Mutations in a minibinder designed against an acyl-CoA thioesterase

The starting design is an 81-residue minibinder that lays one strand along a strand of its target, a Planctomycetota acyl-CoA thioesterase, and rests a helix on the neighboring surface. All structures and outcomes described here are computed predictions, untested by experiment.

Target sequence: MTTTFITRRRVEFCETDLAGIVHFANFYRYMEQAEHEWFRSLGLKIHGTLPDGTVFGWPRVAASCSFRSPARYDDEIEVRVTVLRLTPRSLTTSYDFLLDKTVLATGEMKTAYCLIPIGGHLRSTDIPNEYAERLGEGTVQ

Starting design: GDSLPALDGGWELTISIEFREDALEKSPDLFDLMQSFFEEVYKLARAGLTPEELLARFRARFESSDLSPFIKKMSVTLERR

The predicted pose of the binder on its target:
């Protein structure tokens, strides 16, 4: 019980091939969805606009997934999110995808805090203190 | 077939992507490109290929893909569990 956050999702037909097996790409989408749910549970936004019009976000800079067993239409998959590393500018999380205690897949995603000023270019910057505190300890709001 | 032959013998397929630093700035549709590429990979995984054939075709598809210019590092491995 060392996971930071647990969520669940039911596989929808549009996520599968005609045989009802989930396309690999959807596991990367499931990781993004779990991250967003986790941020929401901490009261944190994953994307937004600062008062001066600067857009902020947490773009994905690296991702991996190991596929062990197929997921199928109508499966209810448990997704367990764990923080692996939090640096001044980036977050690395792991994802376990389970069906009835069987691990179907495991993933890892690295995201960075980035800004896009009006008329400017995307750049990474230090994670704001509010984010770092809540993400680093899984702080309950 | 409706199976994933590469996975039937207890094999584990791992796909890892690291984006170039400026990838998101240079391609606003990077996520769509990634989705398109993984659809191709999925088709290969369903094709009943040997592990060696799967890895070889994966590399060829990546090298010719619209995704490859935005990737700093890509790896694919197939390991027996």

Binder residues Leu13, Ile15, Ile17 and Phe19 form backbone hydrogen bonds with target residues Phe67, Cys65, Ala63 and Val61, respectively. The binder's second helix places Met34 and Phe38 against the target's Tyr28, while its Tyr42 and Arg46 engage the target's Asp17.

Round 1 tests Leu7→Trp, and the modelled interaction is about as strong as before. This binder loop residue trades the target's Phe67 for Pro70 and the pose shifts, with the binder's Ser16 gaining a hydrogen bond and its Tyr42 losing one. The gains and losses may cancel, and the starting design is retained.

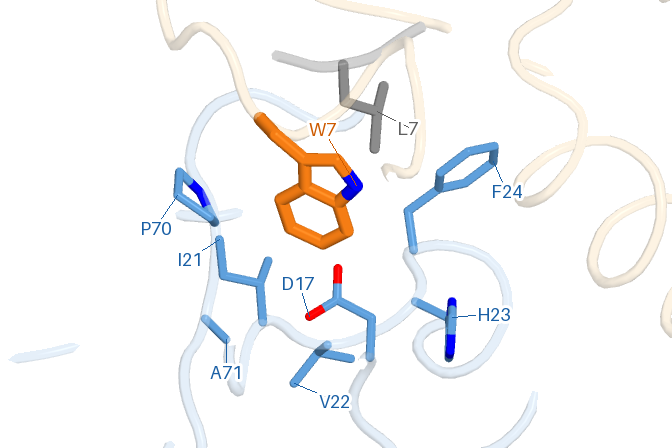
Leu7→Trp near target residues including Phe24 and Pro70, with the old binder laid onto the new pose, the old side chain in gray, the new one in orange and the target's residues in blue. Dashes in these pictures mark polar contacts in a single prediction; the description keeps to bonds found in a majority of the models.

In round 2, Ile15→Tyr/Leu24→Trp/Phe31→Tyr/Arg81→Glu is predicted to destabilize the complex and is set aside. The pose moves, and Tyr15 reaches the target's Phe24 but lacks the hydrogen bonds that the Ile15 backbone makes to Tyr28 and Cys65. Trp24 leaves the target's Pro59 and Leu122 for Arg60, and Glu81 forms no lasting contact. New hydrogen bonds from Tyr31 to the target's Glu32 and Arg60 apparently do not compensate.

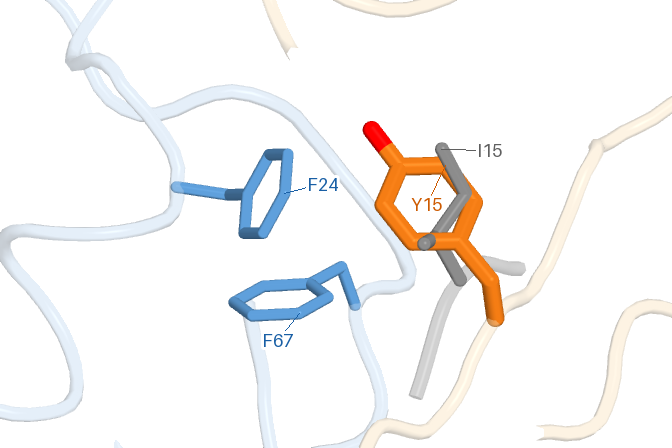
Ile15→Tyr beside target Phe24 and Phe67, with the old binder laid onto the new pose.

Round 3 introduces Leu13→Tyr/Ile15→Tyr/Phe19→Trp/Arg46→Tyr, and the modelled interaction gets weaker. Tyr13 no longer packs against the target's Phe24, position 15 loses its bond to Tyr28, and Trp19 loses the backbone pairing with Val61. Tyr46, being uncharged, cannot keep the salt bridge to the target's Asp17. Any of these losses could contribute, and the mutations are dropped.

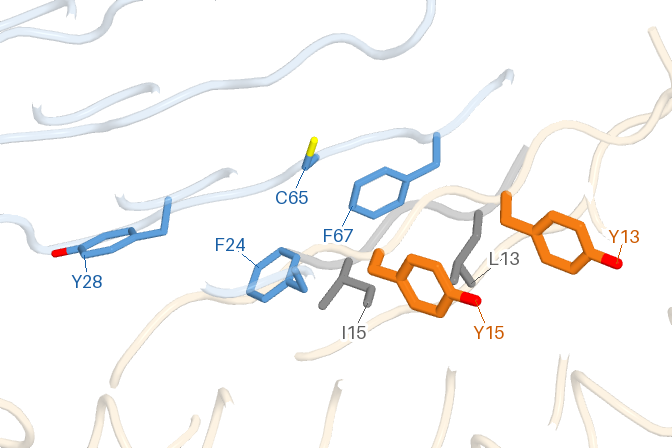
Ile15→Tyr and Leu13→Tyr with target Phe24, Tyr28, Cys65 and Phe67.

With Phe19→Leu/Leu24→Glu in round 4, the design is predicted to bind more weakly. Leu19 keeps the backbone pairing and packs against the target's Arg60 and Val61, while Glu24 gains a salt bridge to Arg60 but loses Leu122. Giving up hydrophobic bulk may cost more than the ion pair returns, although the two effects cannot be separated. The starting design stays in place.

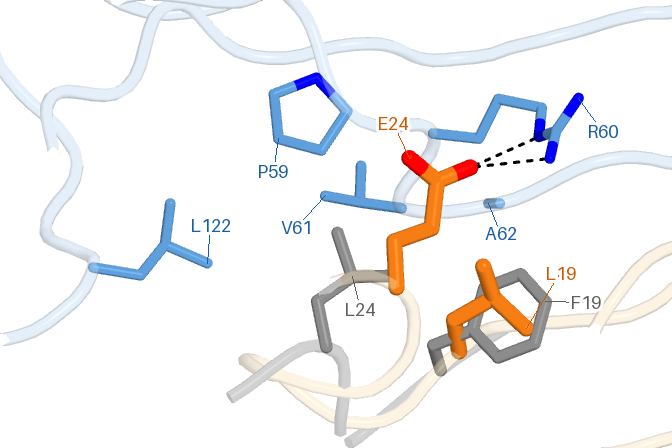
Leu24→Glu and Phe19→Leu near target Pro59, Arg60, Val61 and Leu122.

Round 5 makes the single mutation Leu13→Glu, which is predicted to destabilize the complex severely and is discarded. Leucine here packs against the target's Phe24 and pairs with the backbone of Phe67, whereas the glutamate variant cannot be placed on the target with confidence. A likely reason is the cost of burying a carboxylate beside aromatic rings.

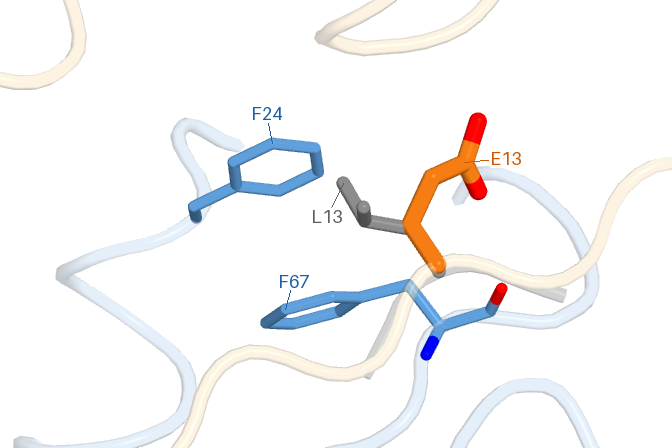
Leu13→Glu with target Phe24 and Phe67.

In round 6, Leu13→Ile/Glu18→Tyr/Phe19→Ala/Glu25→Ala weakens the modelled interaction and is not kept. Ile13 retains its backbone bond but packs against the target's Phe67 in place of Phe24. Tyr18 still lies on the target's Ala62, Ala19 still pairs with Val61, and Ala25 settles against Leu122. The lost Phe24 contact and the removal of the ring at binder position 19 are both plausible causes.

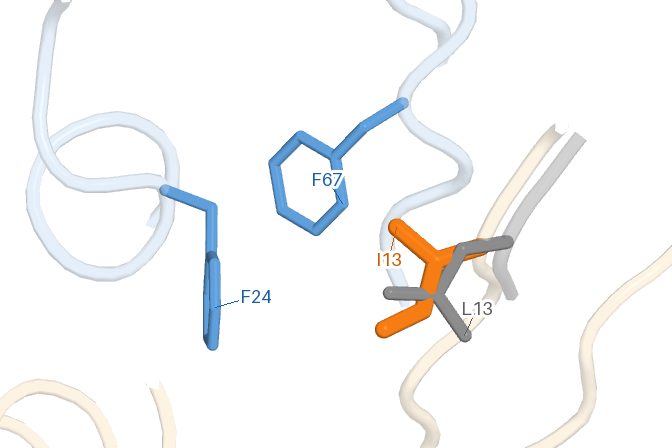
Leu13→Ile with target Phe24 and Phe67.

Round 7 tests Glu18→Arg, with essentially no change in predicted binding. Glutamate packs against the target's Ala62, whereas arginine only grazes Val61 and Ala62, and a salt bridge appears elsewhere between binder Asp32 and target Arg29. The charge at position 18 seems to matter little, and Glu18 stays.

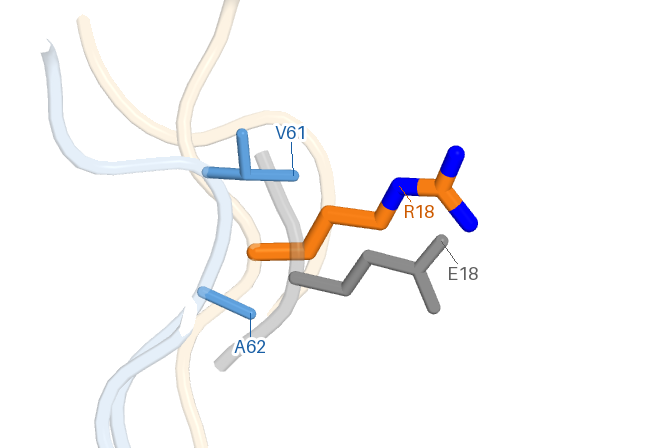
Glu18→Arg beside target Val61 and Ala62.

In round 8, Tyr42→His is predicted to stabilize the complex, and the variant becomes the best design so far. Histidine keeps the hydrogen bond to the target's Asp17 and the packing against Asp17, Ile21 and His23, while giving up Phe24. Elsewhere, binder Leu4 and Leu7 gain contacts, and binder Ser16 forms a hydrogen bond with target Ser64. The smaller ring may let the binder seat better while still satisfying the aspartate.

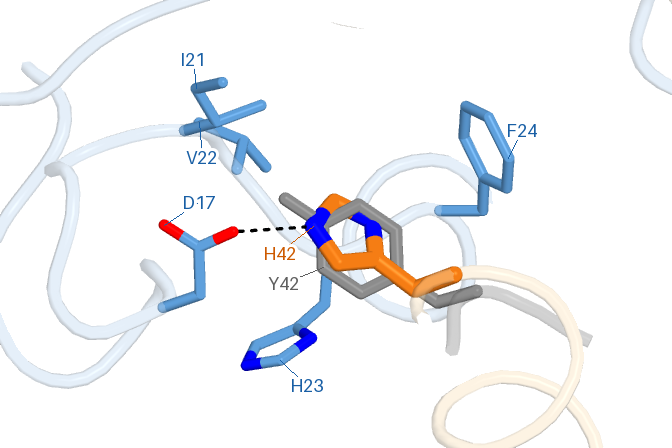
Tyr42→His among target Asp17, Ile21, Val22, His23 and Phe24.

Round 9 adds Glu12→Ala/Phe38→Met to the His42 design and leaves the modelled interaction roughly level. Ala12 gives up the salt bridge to the target's Arg68 and the contact with Ser66. The flexible Met38 keeps the target's Ala25 and Tyr28 and also reaches Phe67. Either the effects offset each other or both are small, and neither mutation is carried forward.

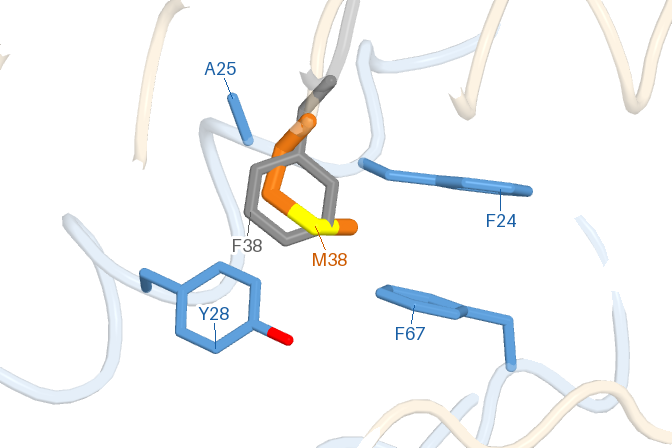
Phe38→Met with target Phe24, Ala25, Tyr28 and Phe67.

Glu18→Phe, in round 10, gives a design predicted to bind more weakly than the best design so far, so glutamate is retained. The ring packs against the target's Ala62, which Glu18 only brushes in the His42 design, while binder Leu4 loses target Ile21 and Pro70. The local contacts do not explain the decline.

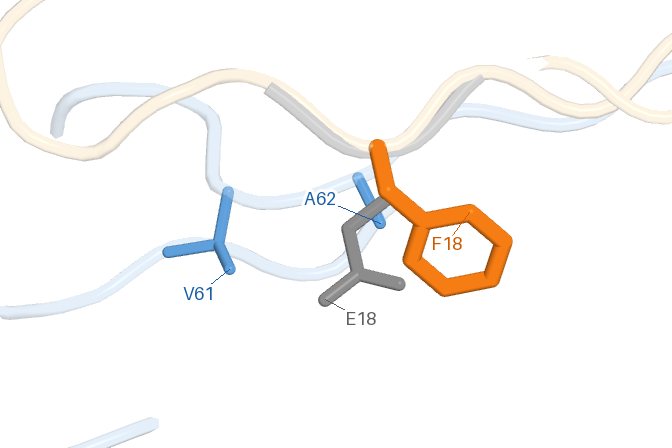
Glu18→Phe beside target Val61 and Ala62.

Round 11 tries Thr14→Leu/Glu39→Asn, and the modelled interaction weakens. Leu14 still covers the target's Ser66 but has no hydroxyl to bond with it, and the shorter Asn39 hardly reaches the target's His23, against which Glu39 packs. The bond between binder Ser16 and target Ser64 also disappears. These losses may together account for the result, and the pair is set aside.

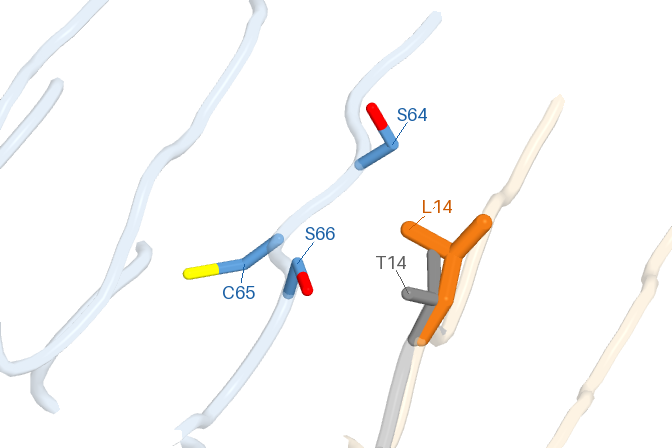
Thr14→Leu over target Ser64, Cys65 and Ser66.

In round 12, Ser27→Asp/Phe38→Leu strengthens the modelled interaction, making this the best design so far. Where Ser27 has no stable contact, Asp27 packs against the target's Pro59, forms a salt bridge with Arg60 and hydrogen bonds to its backbone. Leu38 preserves the packing on the target's Ala25 and Tyr28 with less bulk. The new charge pair is an appealing explanation, but neither mutation is tested alone.

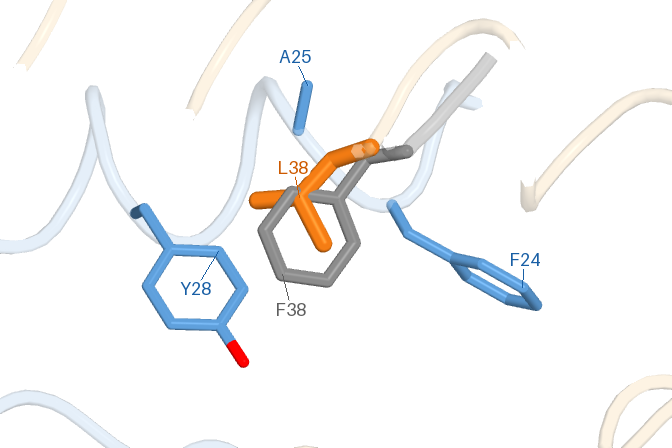
Phe38→Leu against target Phe24, Ala25 and Tyr28.

Round 13 brings in Ala6→Tyr/Thr14→Tyr, and predicted binding is about the same. Tyr6 loses the contact that alanine makes with the target's Phe67. Tyr14 gives up the hydrogen bond to the target's Ser66 but spreads over both Ser64 and Ser66, and binder Glu12 now bonds to Ser66. This exchange may make up for the losses, and the round 12 design is retained.

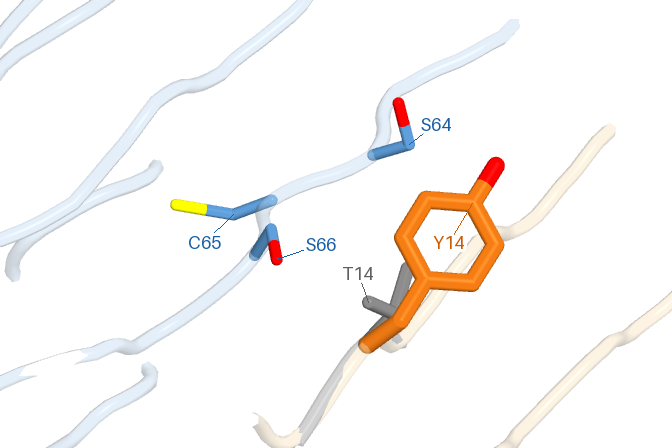
Thr14→Tyr over target Ser64, Cys65 and Ser66.

Round 14 tests Ile15→Leu/Leu38→Ile, which is predicted to destabilize the complex and is dropped. Leu15 keeps both backbone hydrogen bonds but packs against the target's Tyr28 instead of Phe67, and Ile38 adds a contact with the target's Phe24. Meanwhile binder Leu7 loses Phe24 and Pro70, and binder Leu13 loses Phe67. Since both mutations only change branching, this hydrophobic patch appears sensitive to shape.

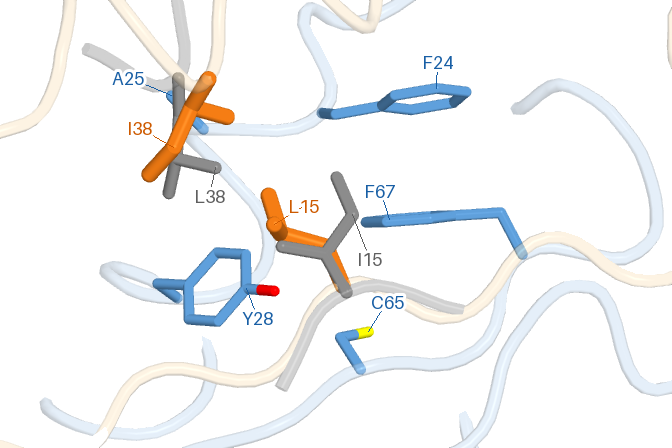
Ile15→Leu and Leu38→Ile among target Phe24, Ala25, Tyr28, Cys65 and Phe67.

In round 15, Ala6→Glu/Trp11→Asp/Ile15→Tyr/Glu18→Leu is predicted to bind far more weakly and is discarded. No reliable bound arrangement emerges, so there are no new contacts to compare. Ala6, Trp11 and Ile15 all lie near the target's Phe67, and two carboxylates and a bulky ring may suit that surface poorly. Losing Trp11 could also disturb the binder's own fold.

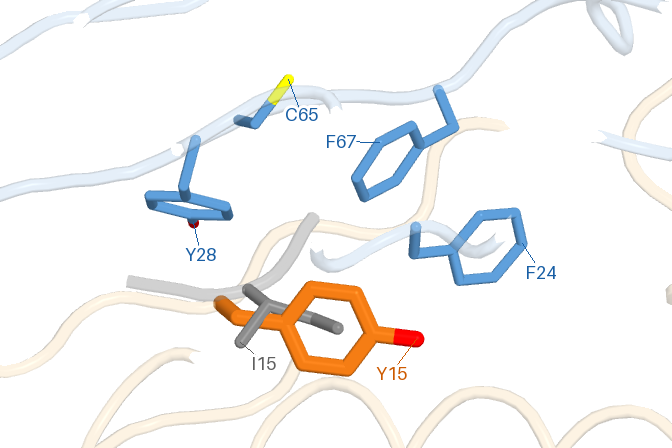
Ile15→Tyr with target Phe24, Tyr28, Cys65 and Phe67.

Round 16 applies Ile17→Phe/Gln35→Leu/Ala45→Tyr/Leu67→Val, and the result is predicted to bind more tightly, so all four are kept. Phe17 maintains the backbone pairing with the target's Ala63. Leu35 packs against the target's Ala25 and Arg29 as glutamine does, without the hydrogen bond to the Ala25 backbone. Tyr45 presents a ring to the target's Phe24 in place of a methyl group, and binder position 67 stays out of contact. Binder Phe19 also gains packing on target Arg60 and Ala62. Greater hydrophobic burial may explain the gain, but no single mutation can be credited.

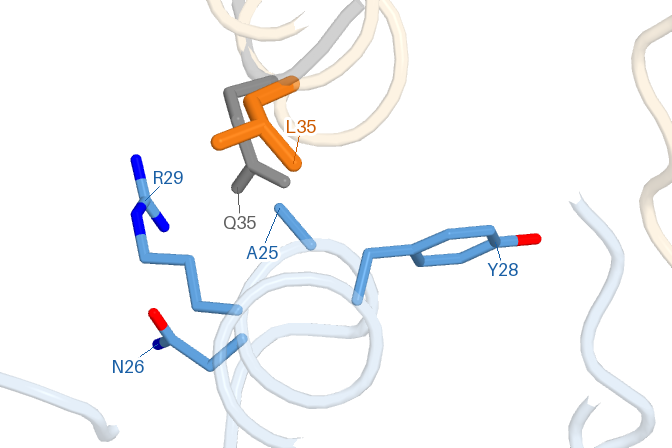
Gln35→Leu beside target Ala25, Asn26, Tyr28 and Arg29.

The best design overall is that of round 16, which carries Ile17→Phe/Ser27→Asp/Gln35→Leu/Phe38→Leu/Tyr42→His/Ala45→Tyr/Leu67→Val. Its interface is modelled with confidence, and it is predicted to bind far more tightly than the starting design.

Final design: GDSLPALDGGWELTISFEFREDALEKDPDLFDLMLSFLEEVHKLYRAGLTPEELLARFRARFESSDVSPFIKKMSVTLERR

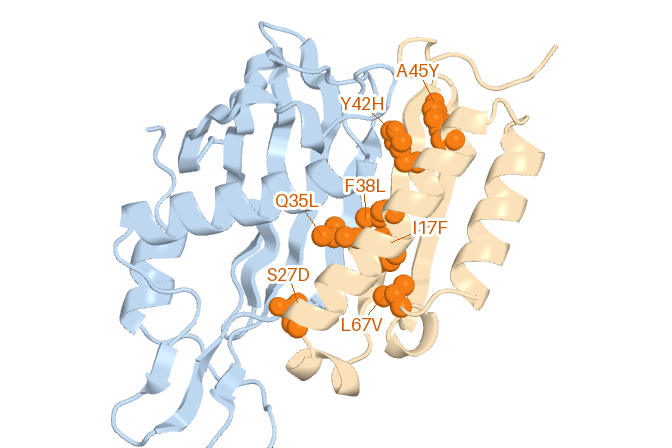
The whole final complex, with the target in pale blue, the binder in pale orange and the side chains that differ from the start as orange spheres.

Against this target, the predictions favor a binder strand whose positions 13, 15, 17 and 19 pair with the target backbone from Val61 to Phe67 and carry hydrophobic side chains, here Leu, Ile, Phe and Phe. They favor covering the target's Phe24, Ala25 and Tyr28 with nonpolar or aromatic residues, as binder Leu13, Met34, Leu35, Leu38 and Tyr45 do. Polar partners suit the rim: binder His42 and Arg46 for target Asp17, binder Asp27 for target Arg60, and binder Thr14 and Glu39 for target Ser66 and His23. Of the retained mutations, only His42 is supported in isolation.

The predictions most clearly disfavor a negative charge at binder position 13, and they also disfavor phenylalanine at position 18. Every variant that replaces the binder's Ile15 or Phe19, or trades its Leu24 for a bulkier or charged residue, is predicted to bind more weakly, although each carries other mutations too.